An exposed strand edge flanked by acidic side chains poses two chemical problems: a binder must replace the water around the backbone with hydrogen bonds of its own, and it must accommodate the negative charge nearby. A DUF302 domain-containing protein presented such a site to a nanobody. All structures and outcomes here were computed, and none was tested experimentally.

Target: MTREIAMPFDGVIDAVSDALATKGFEIIASIDVQALMKNRVGAVIKPHTVLFACNPHLVWRALQIEGKVGPLLPINVIVREKQGEYIEIAIADPVSNECDIDDIRLRNVATGVRRLLEEVLNQLCPEETPHT

Starting nanobody: QVQLVESGGGSVQAGGSLRLSCAASGSILIFDSMGWYRQAPGKQRELVAAIKSTGRTNYADFVKGRFTISRDNAKNTVYLQMNSLKPEDTAVYYCKATESYGPYIKIYEYYWGQGTQVTVSS

The two are predicted to dock like this:
Amino acid sequence: MTREIAMPFDGVIDAVSDALATKGFEIIASIDVQALMKNRVGAVIKPHTVLFACNPHLVWRALQIEGKVGPLLPINVIVREKQGEYIEIAIADPVSNECDIDDIRLRNVATGVRRLLEEVLNQLCPEETPHT
Amino acid sequence: QVQLVESGGGSVQAGGSLRLSCAASGSILIFDSMGWYRQAPGKQRELVAAIKSTGRTNYADFVKGRFTISRDNAKNTVYLQMNSLKPEDTAVYYCKATESYGPYIKIYEYYWGQGTQVTVSS
């Protein structure tokens, strides 16, 4: 699930984090890939961050069903700068691996997580509103 | 250990105001984020407001315009000014603080208070 937005990279990281929080997601870890590449190999790349998120209530619900978290922990959110100062936001779809989700109750939890993540992306790409 | 202590909860009539406070102890570092969540009976805990050490704020849609979050970084304290209270604001309000560790690979730690009851009568 992917969106592009024309705004500063640090502003997008903040906006993604805020939108995730309003839908019950927490960021548990992150990797600053730009800084890591510079430090480890001396490479210069455009801004690129991986966020690892989860919704703890929905993870707990999944644990009660199967005793394992599966595709719900972590949810990978990739934020990277592309050409022309467009920022890409890519979120992993927790339902895309249907072979690993046999229980209808767990599939319903994963579908609910996907729906919340779609709402996050829709918040980040609202309809343009004229400044009043 | 990090401890968060809420205060300022209580009962008010609809349209009234309350000011919540949360003081953190047990950490010498300024938290990356502090904020407030609430939980009504039978519902999941939900974000009310958060504020970063930079002063950047995040409000839930249901709160916009009625509540104001602020923080005092020197005291590791966060405040929630709650105005125009409605009966649906009745809940236990929890303080939350966030720390992160690491320069390139960050791990985030979350701390919770014990909660303070807010009751709004019609």

Residues are numbered sequentially along each chain, not by an antibody scheme. In the starting model, the binder's CDR3 loop ran along target residues Glu26 to Asp32, while CDR2 faced the target helix bearing Asp14 and Asp18. Each mutant was made from and compared with the reference, the best design up to that point.

## Mutant 1: Lys106 and Tyr108

Lys106 to Arg with Tyr108 to Leu was predicted to be strongly deleterious. Both original residues had made backbone hydrogen bonds to the target strand, and the tyrosine also lay across target Ile27, Ile28 and Ala29. The mutant could not be placed reliably and was discarded. Loss of the ring was a plausible cause, but neither mutation was tested alone.

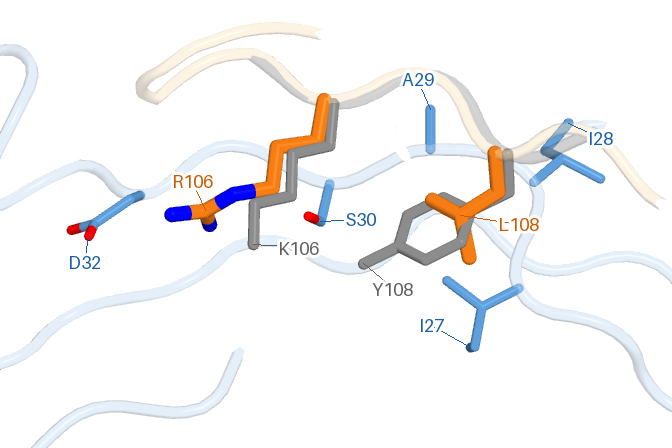
Tyr108 to Leu and Lys106 to Arg beside target Ile27 to Ser30 and Asp32, with old side chains gray, new ones orange and target residues blue. The close-ups each come from a single predicted structure, whose polar contacts are dashed; the discussion ignores those that don't recur across predictions.

## Mutant 2: Tyr110

Tyr110 to Lys was expected to reduce affinity sharply. The tyrosine had rested against target Glu26 and Ile27 and hydrogen-bonded to the Ile27 backbone. Although lysine might seem a natural partner for glutamate, no dependable binding mode emerged, which suggested that opposite charge alone was insufficient here.

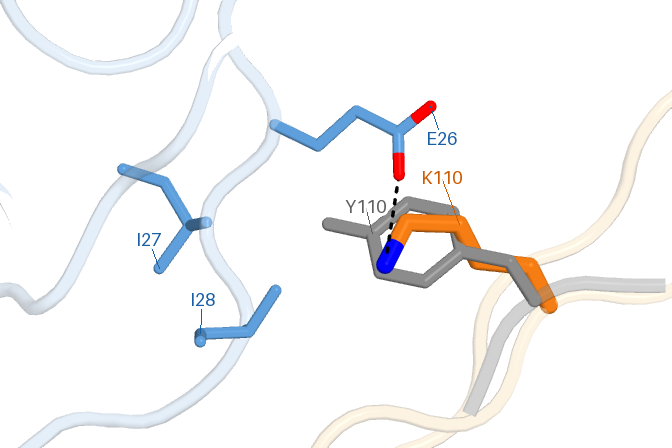
Tyr110 to Lys beside target Glu26, Ile27 and Ile28.

## Mutant 3: Thr57

In CDR2, Thr57 to Trp was predicted to be deleterious. Either residue only grazed target Asp18, so the large indole added bulk with little contact. Binder Lys52 gained a salt bridge to that aspartate, leaving the decline unexplained by the contacts. Threonine stayed.

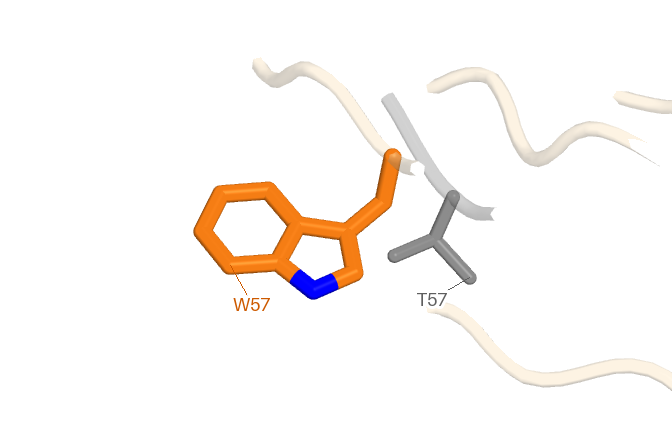
Thr57 to Trp, with no target residue close enough to draw.

## Mutant 4: Leu29 and Ile30

Two CDR1 mutations, Leu29 to Ser and Ile30 to Ser, were together expected to enhance affinity. Neither position held a steady contact with the target before or after. Removing hydrophobic side chains may have suited a loop exposed to water, but the interface offered no explanation. This mutant became the reference.

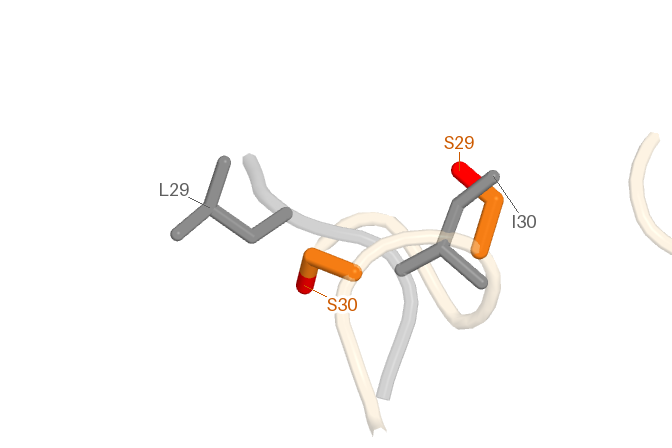
Leu29 to Ser and Ile30 to Ser, with the old binder laid onto the new pose and no target residue near enough to draw.

## Mutant 5: Tyr108

Reduced affinity was expected from Tyr108 to Thr, and it was not retained. Threonine still touched target Ile28 and kept the backbone hydrogen bond to it, but lost the contacts with target Ile27 and Ala29 and the hydrogen bond to target Ser30. The position thus appeared to need a side chain that covered the strand, in addition to backbone pairing.

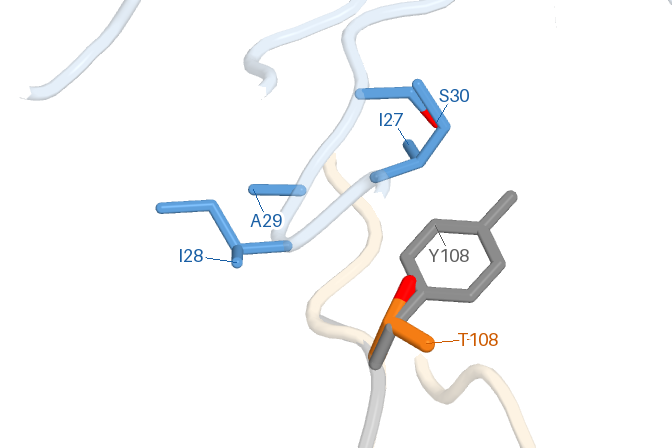
Tyr108 to Thr beside target Ile27, Ile28, Ala29 and Ser30.

## Mutant 6: Tyr110

Tyr110 to Trp was predicted to be neutral. Tryptophan remained against target Glu26, exchanged contact with Ile27 for Ile28, and gave up the hydrogen bond to the target backbone. Its broader ring may have compensated for that bond. The reference kept tyrosine.

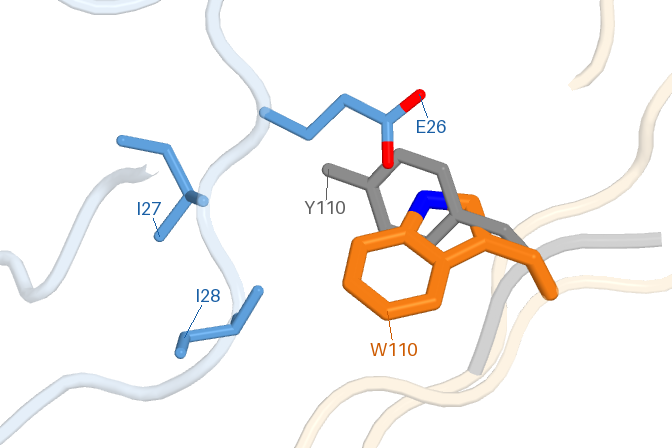
Tyr110 to Trp beside target Glu26, Ile27 and Ile28.

## Mutant 7: Lys52

Lys52 to Arg was predicted to be beneficial and was carried forward. Lysine had formed a salt bridge with target Asp14, whereas arginine lay against Asp14 and bridged to both it and Asp18. Binder Arg56 also gained contact with target Ala15. A guanidinium group spreads its charge and hydrogen-bond donors over a wide plane, which probably suited aspartates one helical turn apart.

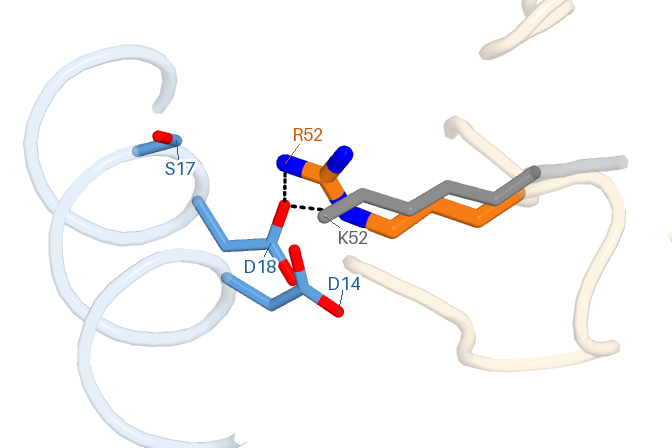
Lys52 to Arg beside target Asp14, Ser17 and Asp18.

## Mutant 8: Ile105

Ile105 to Val was expected to leave affinity about unchanged. In the reference, isoleucine only brushed target Ser30, Ile31 and Leu36, while valine settled against Ile31. Both are branched and hydrophobic, and the extra carbon seemed to matter little. The mutation was not adopted.

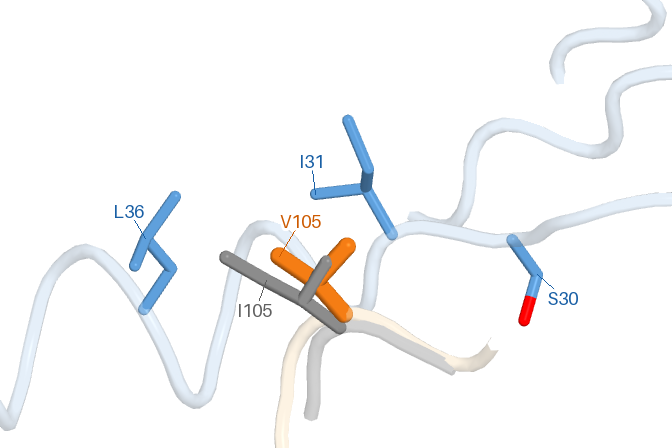
Ile105 to Val beside target Ser30, Ile31 and Leu36.

## Mutant 9: Asn58 and Tyr108

Combining Asn58 to Asp with Tyr108 to Phe was expected to reduce affinity greatly. Asn58 had touched target Asp18 and hydrogen-bonded to its backbone, while Tyr108 had bonded to target Ser30. The mutant gave no trustworthy complex. Aspartate would remove a donor and bring negative charge to an acidic patch, and phenylalanine would remove a hydroxyl, but this pair alone could not separate the effects.

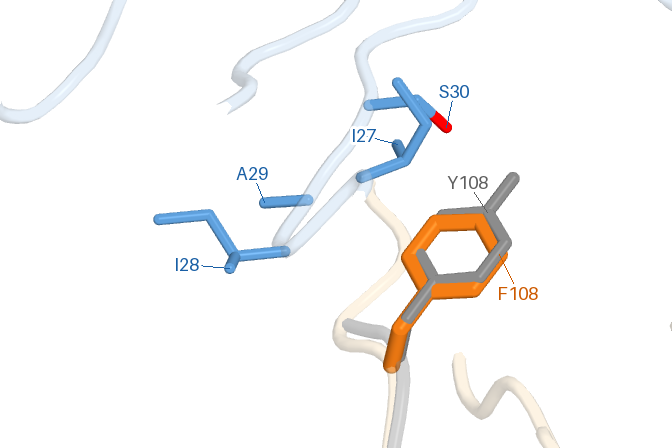
Tyr108 to Phe beside target Ile27, Ile28, Ala29 and Ser30.

## Mutant 10: Arg52, Arg56 and Tyr104

Arg52 to Tyr, Arg56 to Lys and Tyr104 to Asn were jointly predicted to be highly deleterious. The arginines had engaged the target's Asp14 and Asp18 patch, and Tyr104 had leaned on target Ala35, Leu36 and Asn39. The mutant's placement was too uncertain to assign contacts. Weakening separate parts of the interface at once may have been responsible.

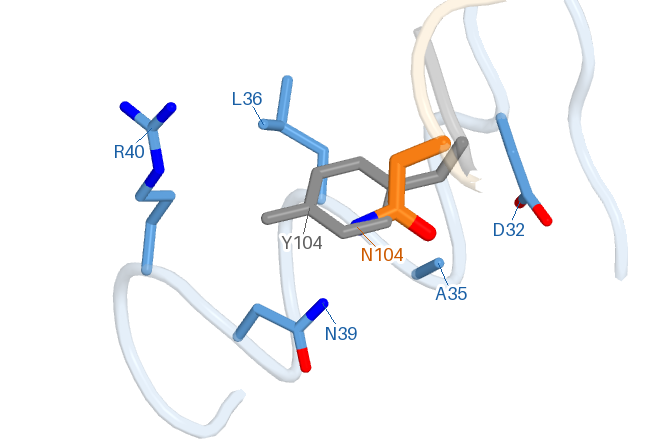
Tyr104 to Asn beside target Asp32, Ala35, Leu36, Asn39 and Arg40.

## Mutant 11: Arg52 and Tyr104

For Arg52 to His with Tyr104 to His, the predicted effect was neutral, so the reference stood. His52 replaced the arginine's salt bridges with a hydrogen bond to target Asp18, while binder Arg56 gained a bridge to Asp14 and lost contact with Ala15. His104 kept the backbone bond to target Asp32 and the contacts with Ala35 and Asn39, though not the Leu36 contact or the hydrogen bond to Asn39. A retained ring and the adjustment by Arg56 may have cushioned these losses.

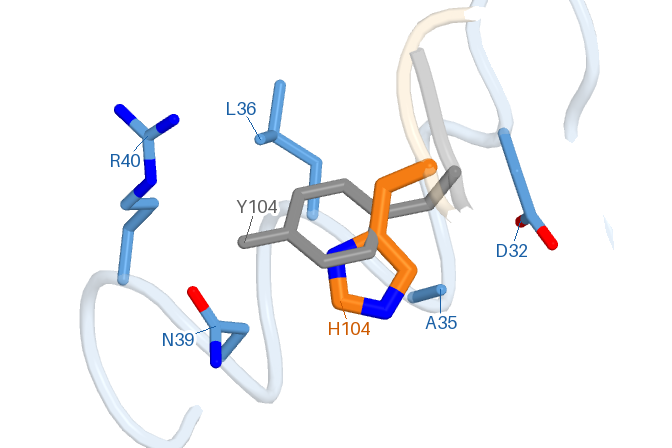
Tyr104 to His beside target Asp32, Ala35, Leu36, Asn39 and Arg40.

## Mutant 12: Pro103

Enhanced affinity was expected from Pro103 to Gly, which entered the reference. Neither residue made lasting contact with the target, but the neighboring binder Tyr104 gained a hydrogen bond to target Arg40. Proline restricts the backbone and glycine frees it, so the loop may have been better able to position its tyrosine.

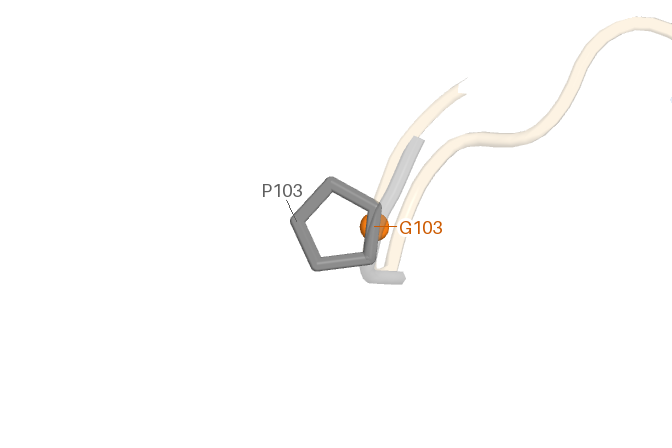
Pro103 to Gly, with no target residue within drawing range.

## Mutant 13: Glu99, Ile105 and Tyr110

The combination of Glu99 to Lys, Ile105 to Val and Tyr110 to Asn was predicted to be beneficial and became the reference. Position 99 had no stable target contact in either form, and valine preserved the contact with target Ile31. Asn110 traded the tyrosine's interactions for a hydrogen bond to target Glu26. That bond, or the charge reversal in a binder facing an acidic site, may have helped, but no single mutation could be credited.

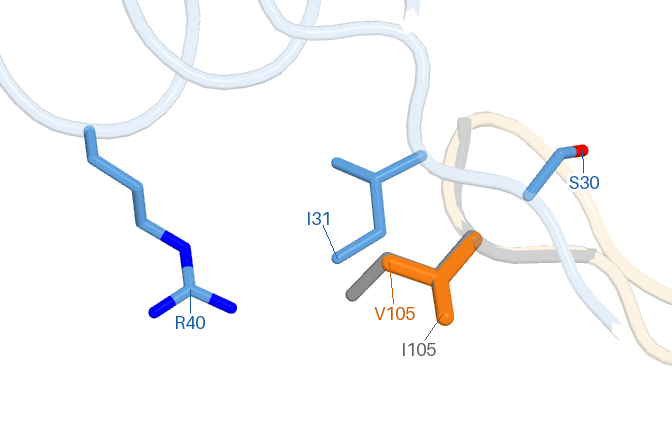
Ile105 to Val beside target Ser30, Ile31 and Arg40.

## Mutant 14: Arg52, Arg56 and Tyr104

A large loss of affinity was expected from Arg52 to Tyr, Arg56 to Lys and Tyr104 to Arg. Tyr52 touched target Asp14 and hydrogen-bonded to Asp18, but Lys56 disengaged, so neither position retained a salt bridge. Arg104 kept the bonds to target Asp32 and Asn39 while losing Leu36 and Arg40. The missing ion pairs and a positive charge near target Arg40 could both have contributed.

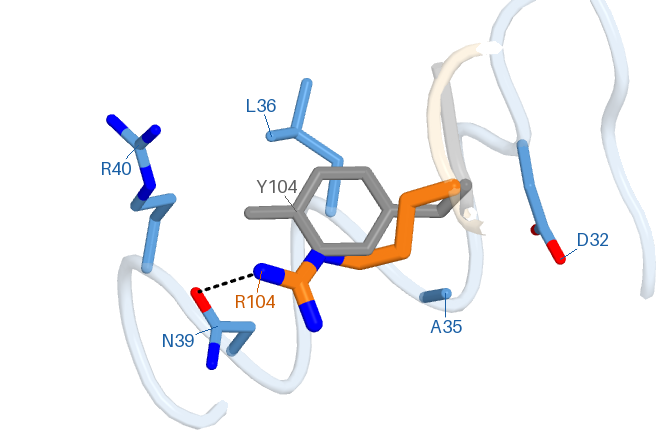
Tyr104 to Arg beside target Asp32, Ala35, Leu36, Asn39 and Arg40.

## Mutant 15: Tyr108

On its own, Tyr108 to Phe was predicted to be neutral, and tyrosine was kept. Phenylalanine lost the interactions with target Ser30 but still covered Ile27, Ile28 and Ala29 and paired with the Ile28 backbone. The ring therefore seemed more important than the hydroxyl. By inference, the outcome of mutant 9 arose from Asn58 to Asp or from the combination.

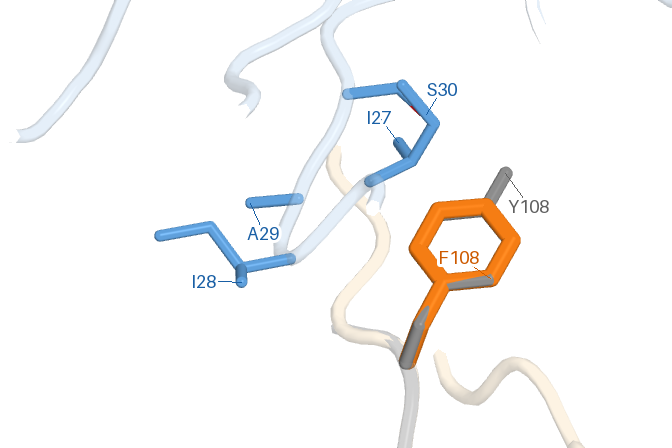
Tyr108 to Phe beside target Ile27, Ile28, Ala29 and Ser30.

## What the target wanted

The best design was mutant 13, predicted to be far better than the start. It carried Leu29 to Ser, Ile30 to Ser, Lys52 to Arg, Glu99 to Lys, Pro103 to Gly, Ile105 to Val and Tyr110 to Asn. In its confidently modelled interface, the framework also retained contacts through Gln44 with target His57 and through Leu47 with target Ala21 and Thr22.

Final nanobody: QVQLVESGGGSVQAGGSLRLSCAASGSISSFDSMGWYRQAPGKQRELVAAIRSTGRTNYADFVKGRFTISRDNAKNTVYLQMNSLKPEDTAVYYCKATKSYGGYVKIYENYWGQGTQVTVSS

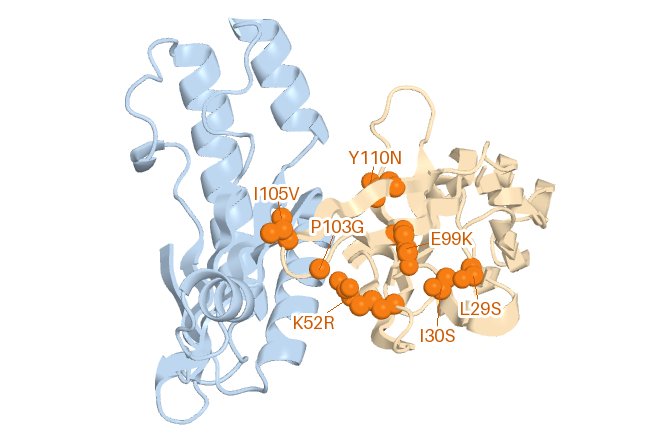
The final complex, with the target pale blue, the binder pale orange and side chains that differ from the start as orange spheres.

The predictions favored a CDR3 whose backbone at positions 104, 106 and 108 paired with target Asp32, Ser30 and Ile28. Along that stretch they favored an aromatic ring at 108, a branched hydrophobic residue at 105, and tyrosine at 104 preceded by a flexible glycine, although histidine at 104 was tolerated in one combination. Binder position 110 accepted tyrosine, tryptophan or, alongside other mutations, asparagine.

Opposite target Asp14 and Asp18, the preferred arrangement was arginine at binder positions 52 and 56 with a neutral amide at 58. Away from the interface, serines were favored at binder positions 29 and 30. The predictions argued against lysine at 110, tryptophan at 57, loss of the ring at 108 and, less certainly, an acid at 58 or replacement of both CDR2 arginines together.